Designing a minibinder against a nuclear transport factor 2 family protein

The chemical problem at this site is a mixed surface: aromatic and aliphatic side chains lie among acids, bases and exposed backbone, so a binder must cover nonpolar patches without stranding polar groups. The target is a nuclear transport factor 2 family protein from Pseudomonadota, and the binder has 90 residues, with three helices and a short terminal loop. All structures and outcomes here come from computation, not experiment.

Target sequence: MDKNALSLIHSQLHQYFDALYFCDVNRLQQVFHPDAIYINATDHPLSKLEMASYFSIVEKRIPPASQNALRQDKVVSINLIHERLAIVHVECAIQPKYFYDALTLIYEHQQWKIISKVFQYEIL

Starting binder sequence: SKKKHLEDVSPEELKEMVKLLKKEIKKAMKYITDGLKEKYGDDNKERIEEIKRAARKLFKKALEELKKTGDYENAKGLVKMYAQNFVHDQ

Every mutation is in the binder. Each candidate is made from, and compared with, the working design, meaning the best one so far.

Candidate 1. Assume R to E at position 47, in helix 2, is introduced. Is binding predicted to drop? Result: Yes, it is predicted to drop. R47 forms a salt bridge with target D43 and a hydrogen bond with target Y121, whereas glutamate finds no lasting partner. The reversal probably replaces attraction with repulsion between two acids.

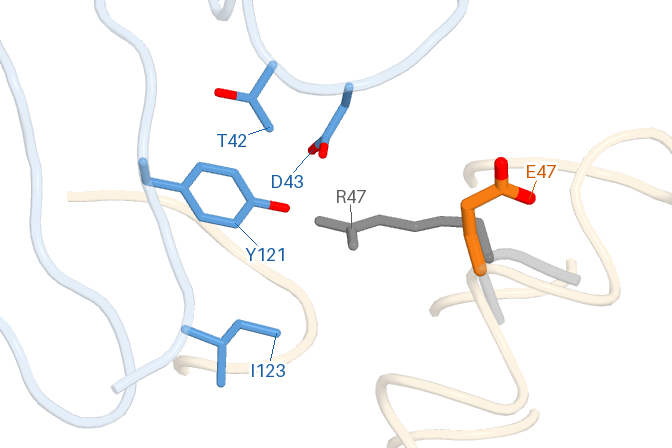
R to E at position 47 near target D43 and Y121, with the old side chain gray, the new one orange and target residues blue. In every panel, a dashed line is a polar contact in that particular model; some don't hold up in repeat predictions, and the text doesn't count them.

Candidate 2. Quick check on Q to I at position 90, the binder's last residue: gain, loss or wash? Result: A predicted wash, so glutamine stays. Isoleucine still lies against target R61, I94 and F99, but hydrogen bonds to target Y54, R61 and K117 disappear. New contacts elsewhere, including binder I51 against target I123, may compensate.

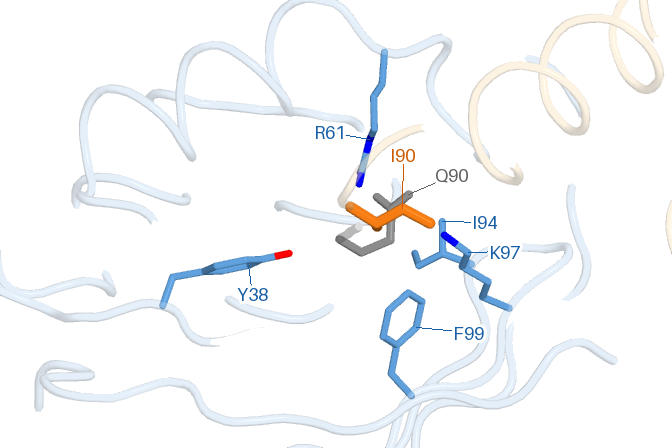
Q to I at position 90, with target R61, I94 and F99.

Candidate 3. Is Y to S at position 40, in helix 1, an improvement or a regression? Result: Neither; predicted binding is on par, and tyrosine stays. Y40 rests on target D43 and hydrogen-bonds to it, while serine only grazes target H44 and P45. Either the ring contributes little, or new bonds from binder Q90 to target Y16 and D101 offset its loss.

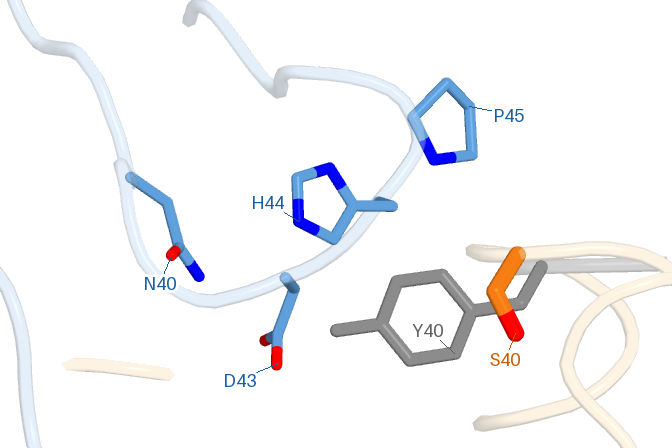
Y to S at position 40, with target D43, H44 and P45.

Candidate 4. Assume F to N at position 86 and D to W at position 89. Is binding predicted to drop? Result: Yes, sharply. In the working design, F86 of helix 3 covers target P96 and I123, while D89 in the terminal loop bonds to target N40 and K97. The candidate cannot be placed reliably on the target, so neither mutation can be singled out.

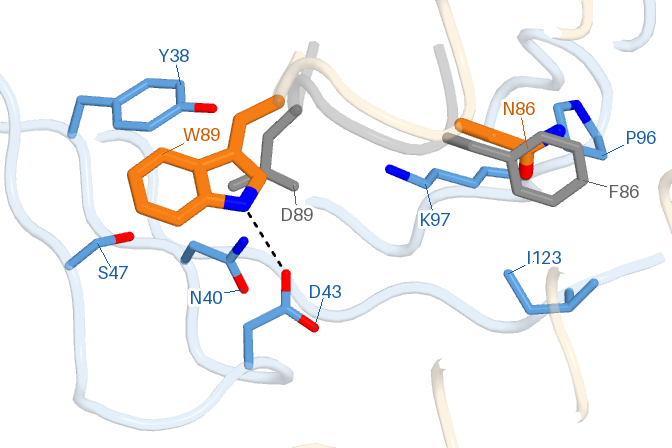
F to N at position 86 and D to W at position 89, with target N40, P96, K97 and I123.

Candidate 5. Consider Q to I at position 84, N to M at position 85 and H to Y at position 88: gain, loss or wash? Result: A predicted loss. Near the end of helix 3, Q84 and N85 hydrogen-bond to the target backbone at I62 and Q95, respectively. Their nonpolar replacements offer packing, which may not repay those lost bonds. Y88 still meets target I57, but its separate effect is unknown.

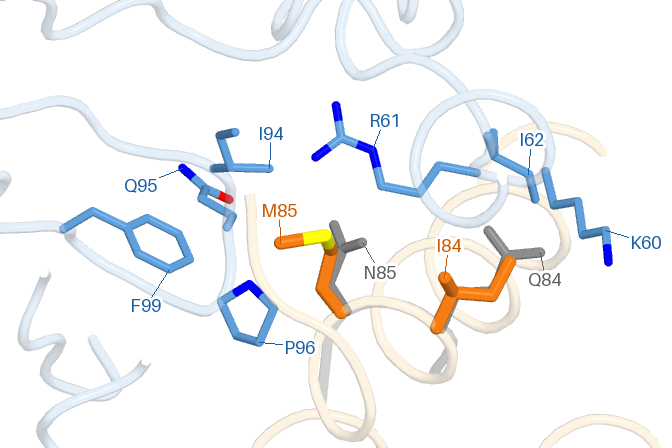
Q to I at position 84 and N to M at position 85, with target I62, I94 and Q95.

Candidate 6. Do G to P at position 77, F to R at position 86 and D to P at position 89 make an improvement or a regression? Result: A large predicted regression. No trustworthy bound arrangement emerges. Plausibly, proline disturbs helix 3, arginine brings charge to a nonpolar patch, and removing D89 forfeits the salt bridge with target K97.

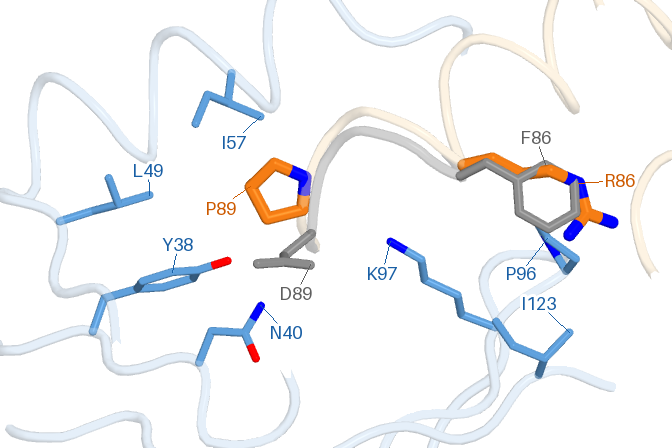
F to R at position 86 and D to P at position 89, with target P96, K97 and I123.

Candidate 7. Assume H to F at position 88, in the terminal loop. Is binding predicted to drop? Result: No, it is predicted to rise, and F88 joins the working design. Both rings sit against target I57, and the less polar phenylalanine probably suits that aliphatic side chain better. Nearby, binder Q90 leaves target R61 and settles against target K117.

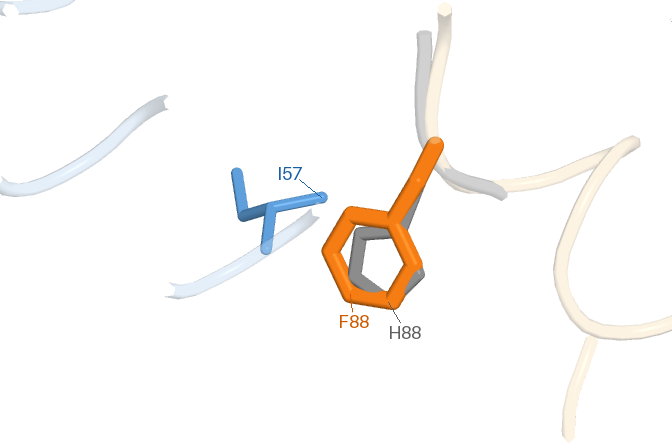
H to F at position 88, with target I57.

Candidate 8. Quick check on N to Y at position 85 with D to G at position 89: gain, loss or wash? Result: A predicted loss. Tyrosine reaches target R61, P64 and I94, and bonds to the target backbone at I62 instead of Q95. Glycine surrenders the links to target N40 and K97 and the packing against target F99 and F119, which may outweigh anything the ring adds.

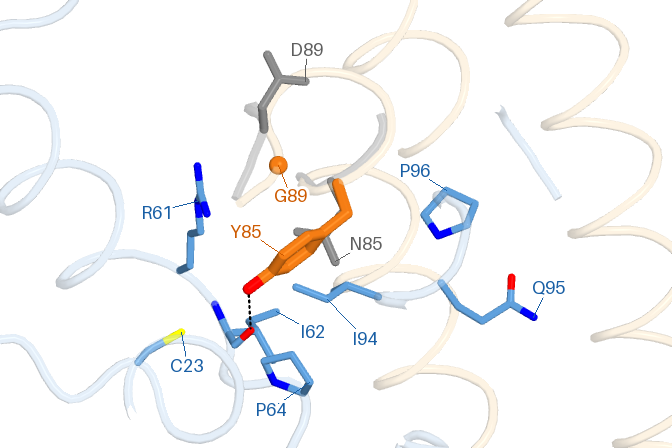
N to Y at position 85 and D to G at position 89, with target R61, I62, P64 and I94.

Candidate 9. Is F to Q at position 86 an improvement or a regression? Result: A large predicted regression. Glutamine still touches target P96 but loses target I123 and the backbone hydrogen bond to target K97. Binder D89 and Q90 also shed contacts, suggesting that the phenyl ring both covers a nonpolar patch and steadies the terminal loop.

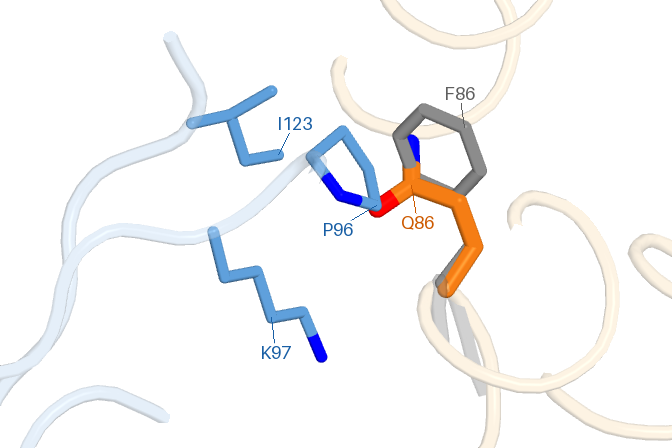
F to Q at position 86, with target P96, K97 and I123.

Candidate 10. Suppose Y to Q at position 40 accompanies D to Y at position 89. Is binding predicted to drop? Result: Yes, it is. Q40 only brushes target D43, and Y89 trades the bonds with target N40 and K97 for packing against target Y38, S47, L49 and I57. Binder R47 also loses its salt bridge. Since position 40 tolerates serine, position 89 is the likelier cause.

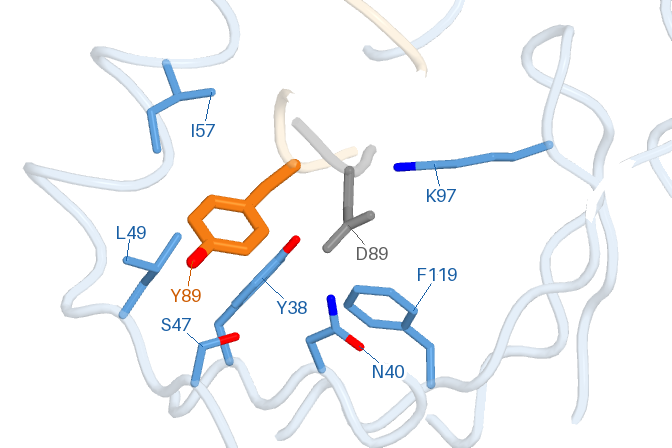
D to Y at position 89, with target Y38, N40, L49 and K97.

Candidate 11. Take R to Y at position 47, N to E at position 85 and Q to I at position 90: gain, loss or wash? Result: A predicted loss. Y47 hydrogen-bonds to target D43 but lacks the charge pairing and the bond to target Y121. E85 gains a salt bridge with target R61 while releasing target Q95, and I90 loses bonds to target Y16 and Y38. The new contacts apparently fall short of the old ones.

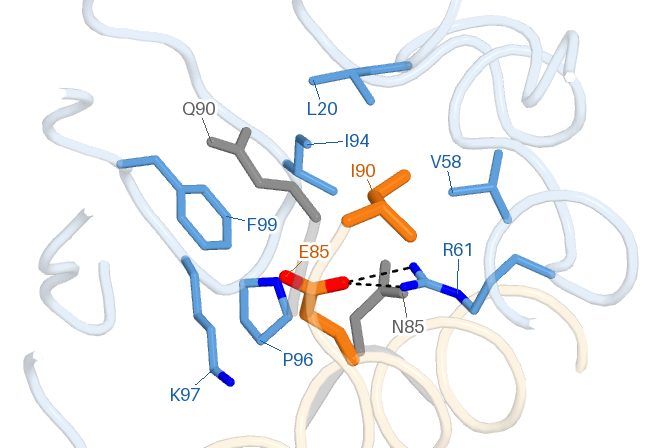
N to E at position 85 and Q to I at position 90, with target L20, R61 and I94.

Candidate 12. Are Y to S at position 82, N to Q at position 85 and Q to G at position 90 together an improvement or a regression? Result: A large predicted regression. Serine in helix 3 hardly reaches target Q95, where tyrosine rests, and the longer amide at 85 misses that residue's backbone. Glycine keeps backbone bonds to target Y54 and K117 but vacates the space beside target Y16, L20 and F99. All three losses may contribute.

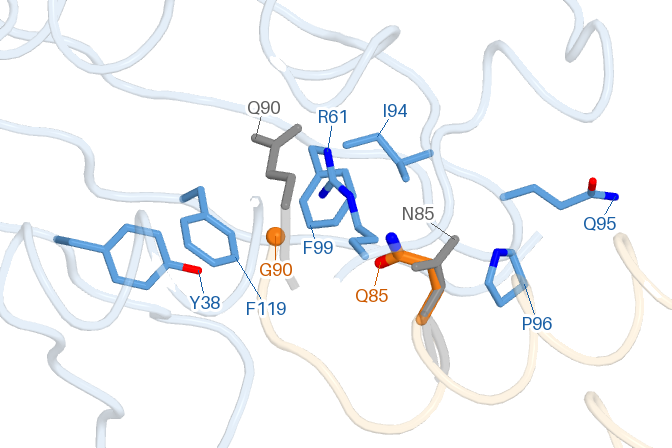
N to Q at position 85 and Q to G at position 90, with target I94, Q95 and F99.

Candidate 13. Assume A to L at position 62, N to S at position 74 and Q to I at position 90. Is binding predicted to drop? Result: No, it is predicted to rise, and all three are carried forward. I90 nestles among target L20, V58 and I94, a plausible hydrophobic gain. Binder L62 makes no lasting target contact, and S74 only skims target Q67. Because isoleucine alone is neutral in candidate 2, before F88 is present, the contacts do not settle the credit.

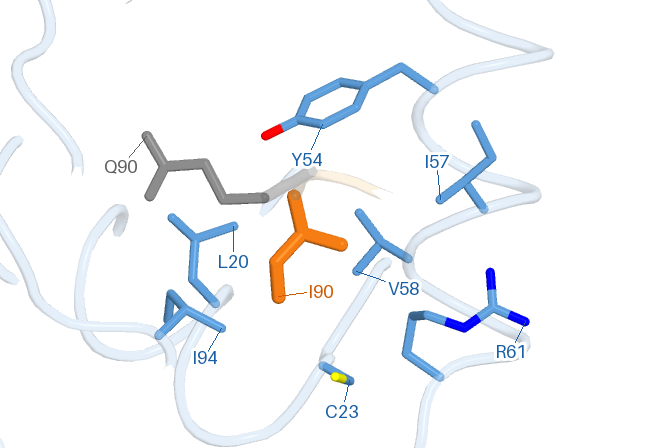
Q to I at position 90, with target L20, V58 and I94.

Candidate 14. Quick check on K to A at position 80 with I to N at position 90: gain, loss or wash? Result: A predicted gain, and both enter the working design. Asparagine leaves the aliphatic cluster, lies against target F99 and hydrogen-bonds to target D101 and K117, keeping its backbone bonds. Satisfying those charged groups is a likely benefit. Position 80, in helix 3, scarcely meets target I62 either way, though it may contribute.

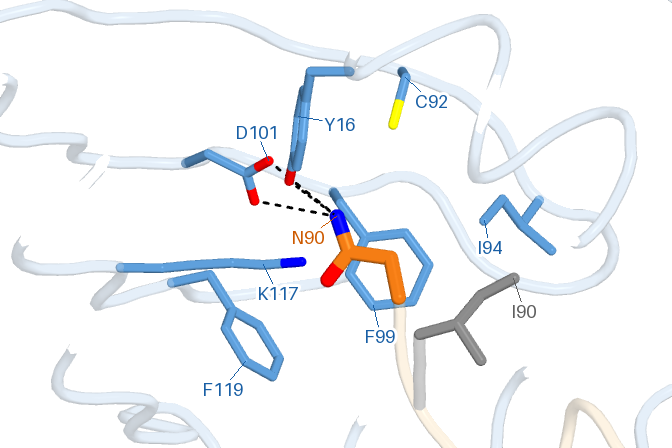
I to N at position 90, with target F99, D101 and K117.

Candidate 15. Is R to K at position 47 with F to H at position 88 an improvement or a regression? Result: A predicted regression. Lysine preserves the salt bridge with target D43 but not the hydrogen bond to target Y121. Histidine keeps the contacts at 88, yet reverses the mutation favored in candidate 7. Both changes may cost something.

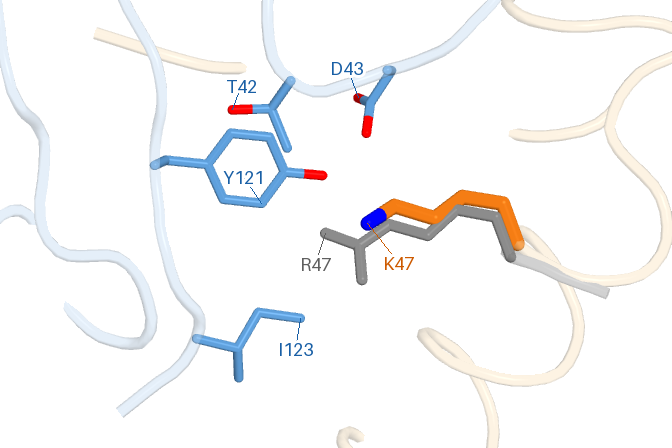
R to K at position 47, with target D43 and Y121.

Candidate 16. Assume D to P at position 89 and N to H at position 90. Is binding predicted to drop? Result: Yes, steeply. Proline lies against target L49 and I57, abandoning aspartate's bonds to target N40, R61 and K97. Histidine retains the bond to target D101 and adds packing, so suspicion falls mainly on proline, although the two are not separated.

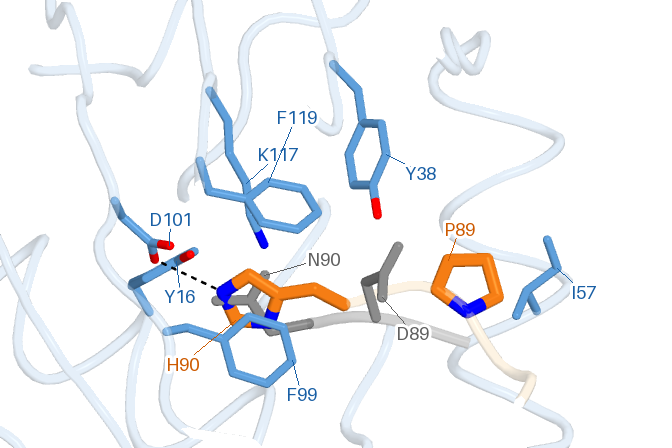
D to P at position 89 and N to H at position 90, with target I57, F99, D101 and K117.

Candidate 17. Consider A to I at position 80, M to F at position 81 and Q to F at position 84: gain, loss or wash? Result: A predicted wash, so none is kept. Along helix 3, I80 reaches target I62, F81 adds target P64, and F84 lies against target I57, K60 and R61. The extra packing may just balance Q84's lost bond to the target backbone at I62.

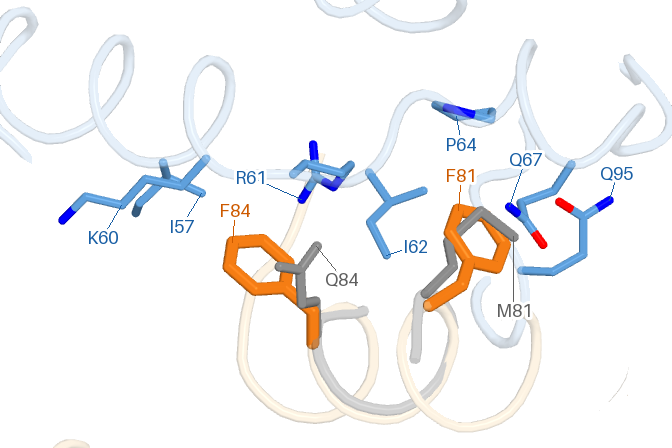
M to F at position 81 and Q to F at position 84, with target I57, K60, I62 and P64.

Candidate 18. Is N to V at position 85 with F to E at position 88 an improvement or a regression? Result: A large predicted regression. Valine fits against target I94 through K97 but cannot make asparagine's side-chain bonds to target R61 and Q95. Glutamate gains a salt bridge with target R61, yet places charge beside target I57, which seems to prefer a nonpolar partner.

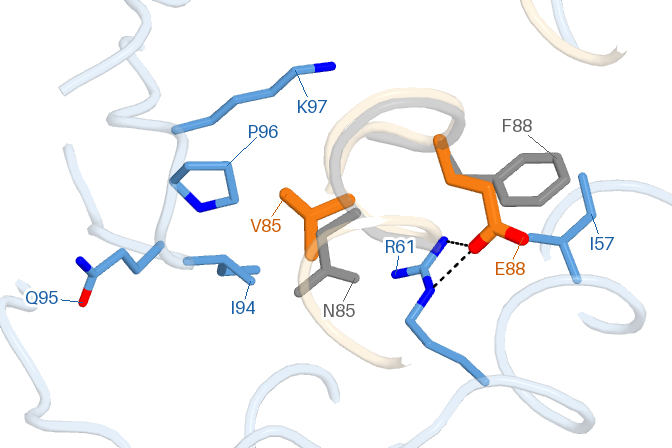
N to V at position 85 and F to E at position 88, with target I57, R61 and Q95.

Candidate 19. Suppose R to M at position 47 accompanies M to R at position 81. Is binding predicted to drop? Result: Yes, by a wide margin. M47 touches target D43 without the salt bridge or the bond to target Y121. R81 hydrogen-bonds to target Q67 but brings charge against nonpolar target I62 and P64. Each position plausibly receives chemistry better suited to the other.

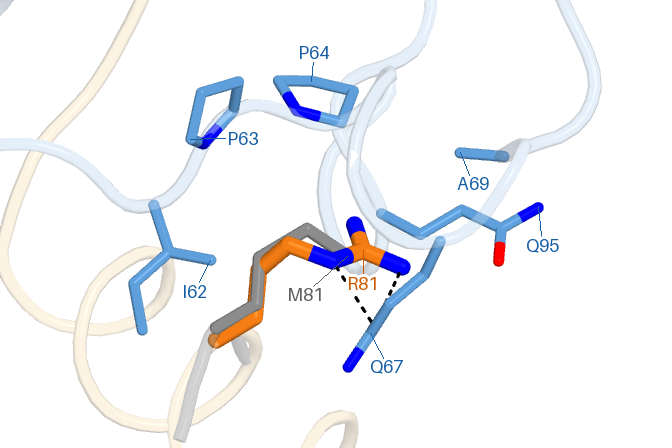
M to R at position 81, with target I62, P64 and Q67.

The best design overall is candidate 14, which has a confidently modelled interface and is predicted to bind far better than the start. Its net mutations are A to L at position 62, N to S at position 74, K to A at position 80, H to F at position 88 and Q to N at position 90.

Final binder sequence: SKKKHLEDVSPEELKEMVKLLKKEIKKAMKYITDGLKEKYGDDNKERIEEIKRAARKLFKKLLEELKKTGDYESAKGLVAMYAQNFVFDN

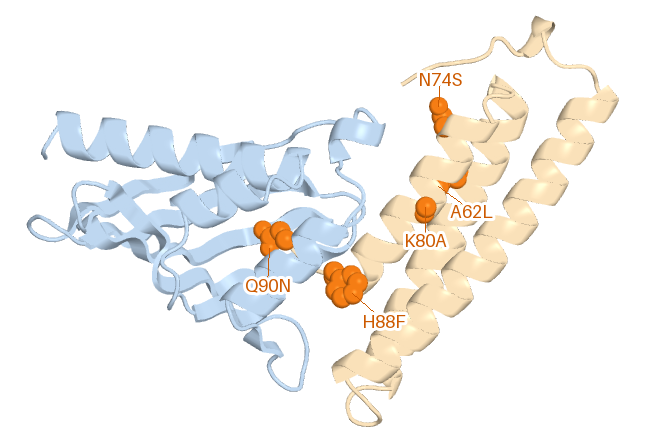
The whole final complex, with the target pale blue, the binder pale orange and side chains that differ from the start as orange spheres.

The predictions favor an interface carried by the end of helix 3 and the terminal loop, supported by helix 2. Single mutations give the clearest preferences: phenylalanine at 86 against target P96 and I123, phenylalanine at 88 against target I57, and arginine at 47 to engage target D43 and Y121.

Combined mutations suggest, less directly, that short polar side chains belong around those rings: asparagine at 85 for target R61 and the Q95 backbone, aspartate at 89 for target N40 and K97, and asparagine at 90 for target D101 and K117. Position 90 also accommodates isoleucine, position 40 tolerates serine, and added nonpolar bulk across 80, 81 and 84 brings no net predicted benefit.

The predictions disfavor removing the positive charge at 47 or making 86 or 88 polar, and every candidate that replaces N85 or D89 fares worse, always alongside other mutations. They favor covering the target's nonpolar patches while keeping the neighboring hydrogen bonds and salt bridges intact.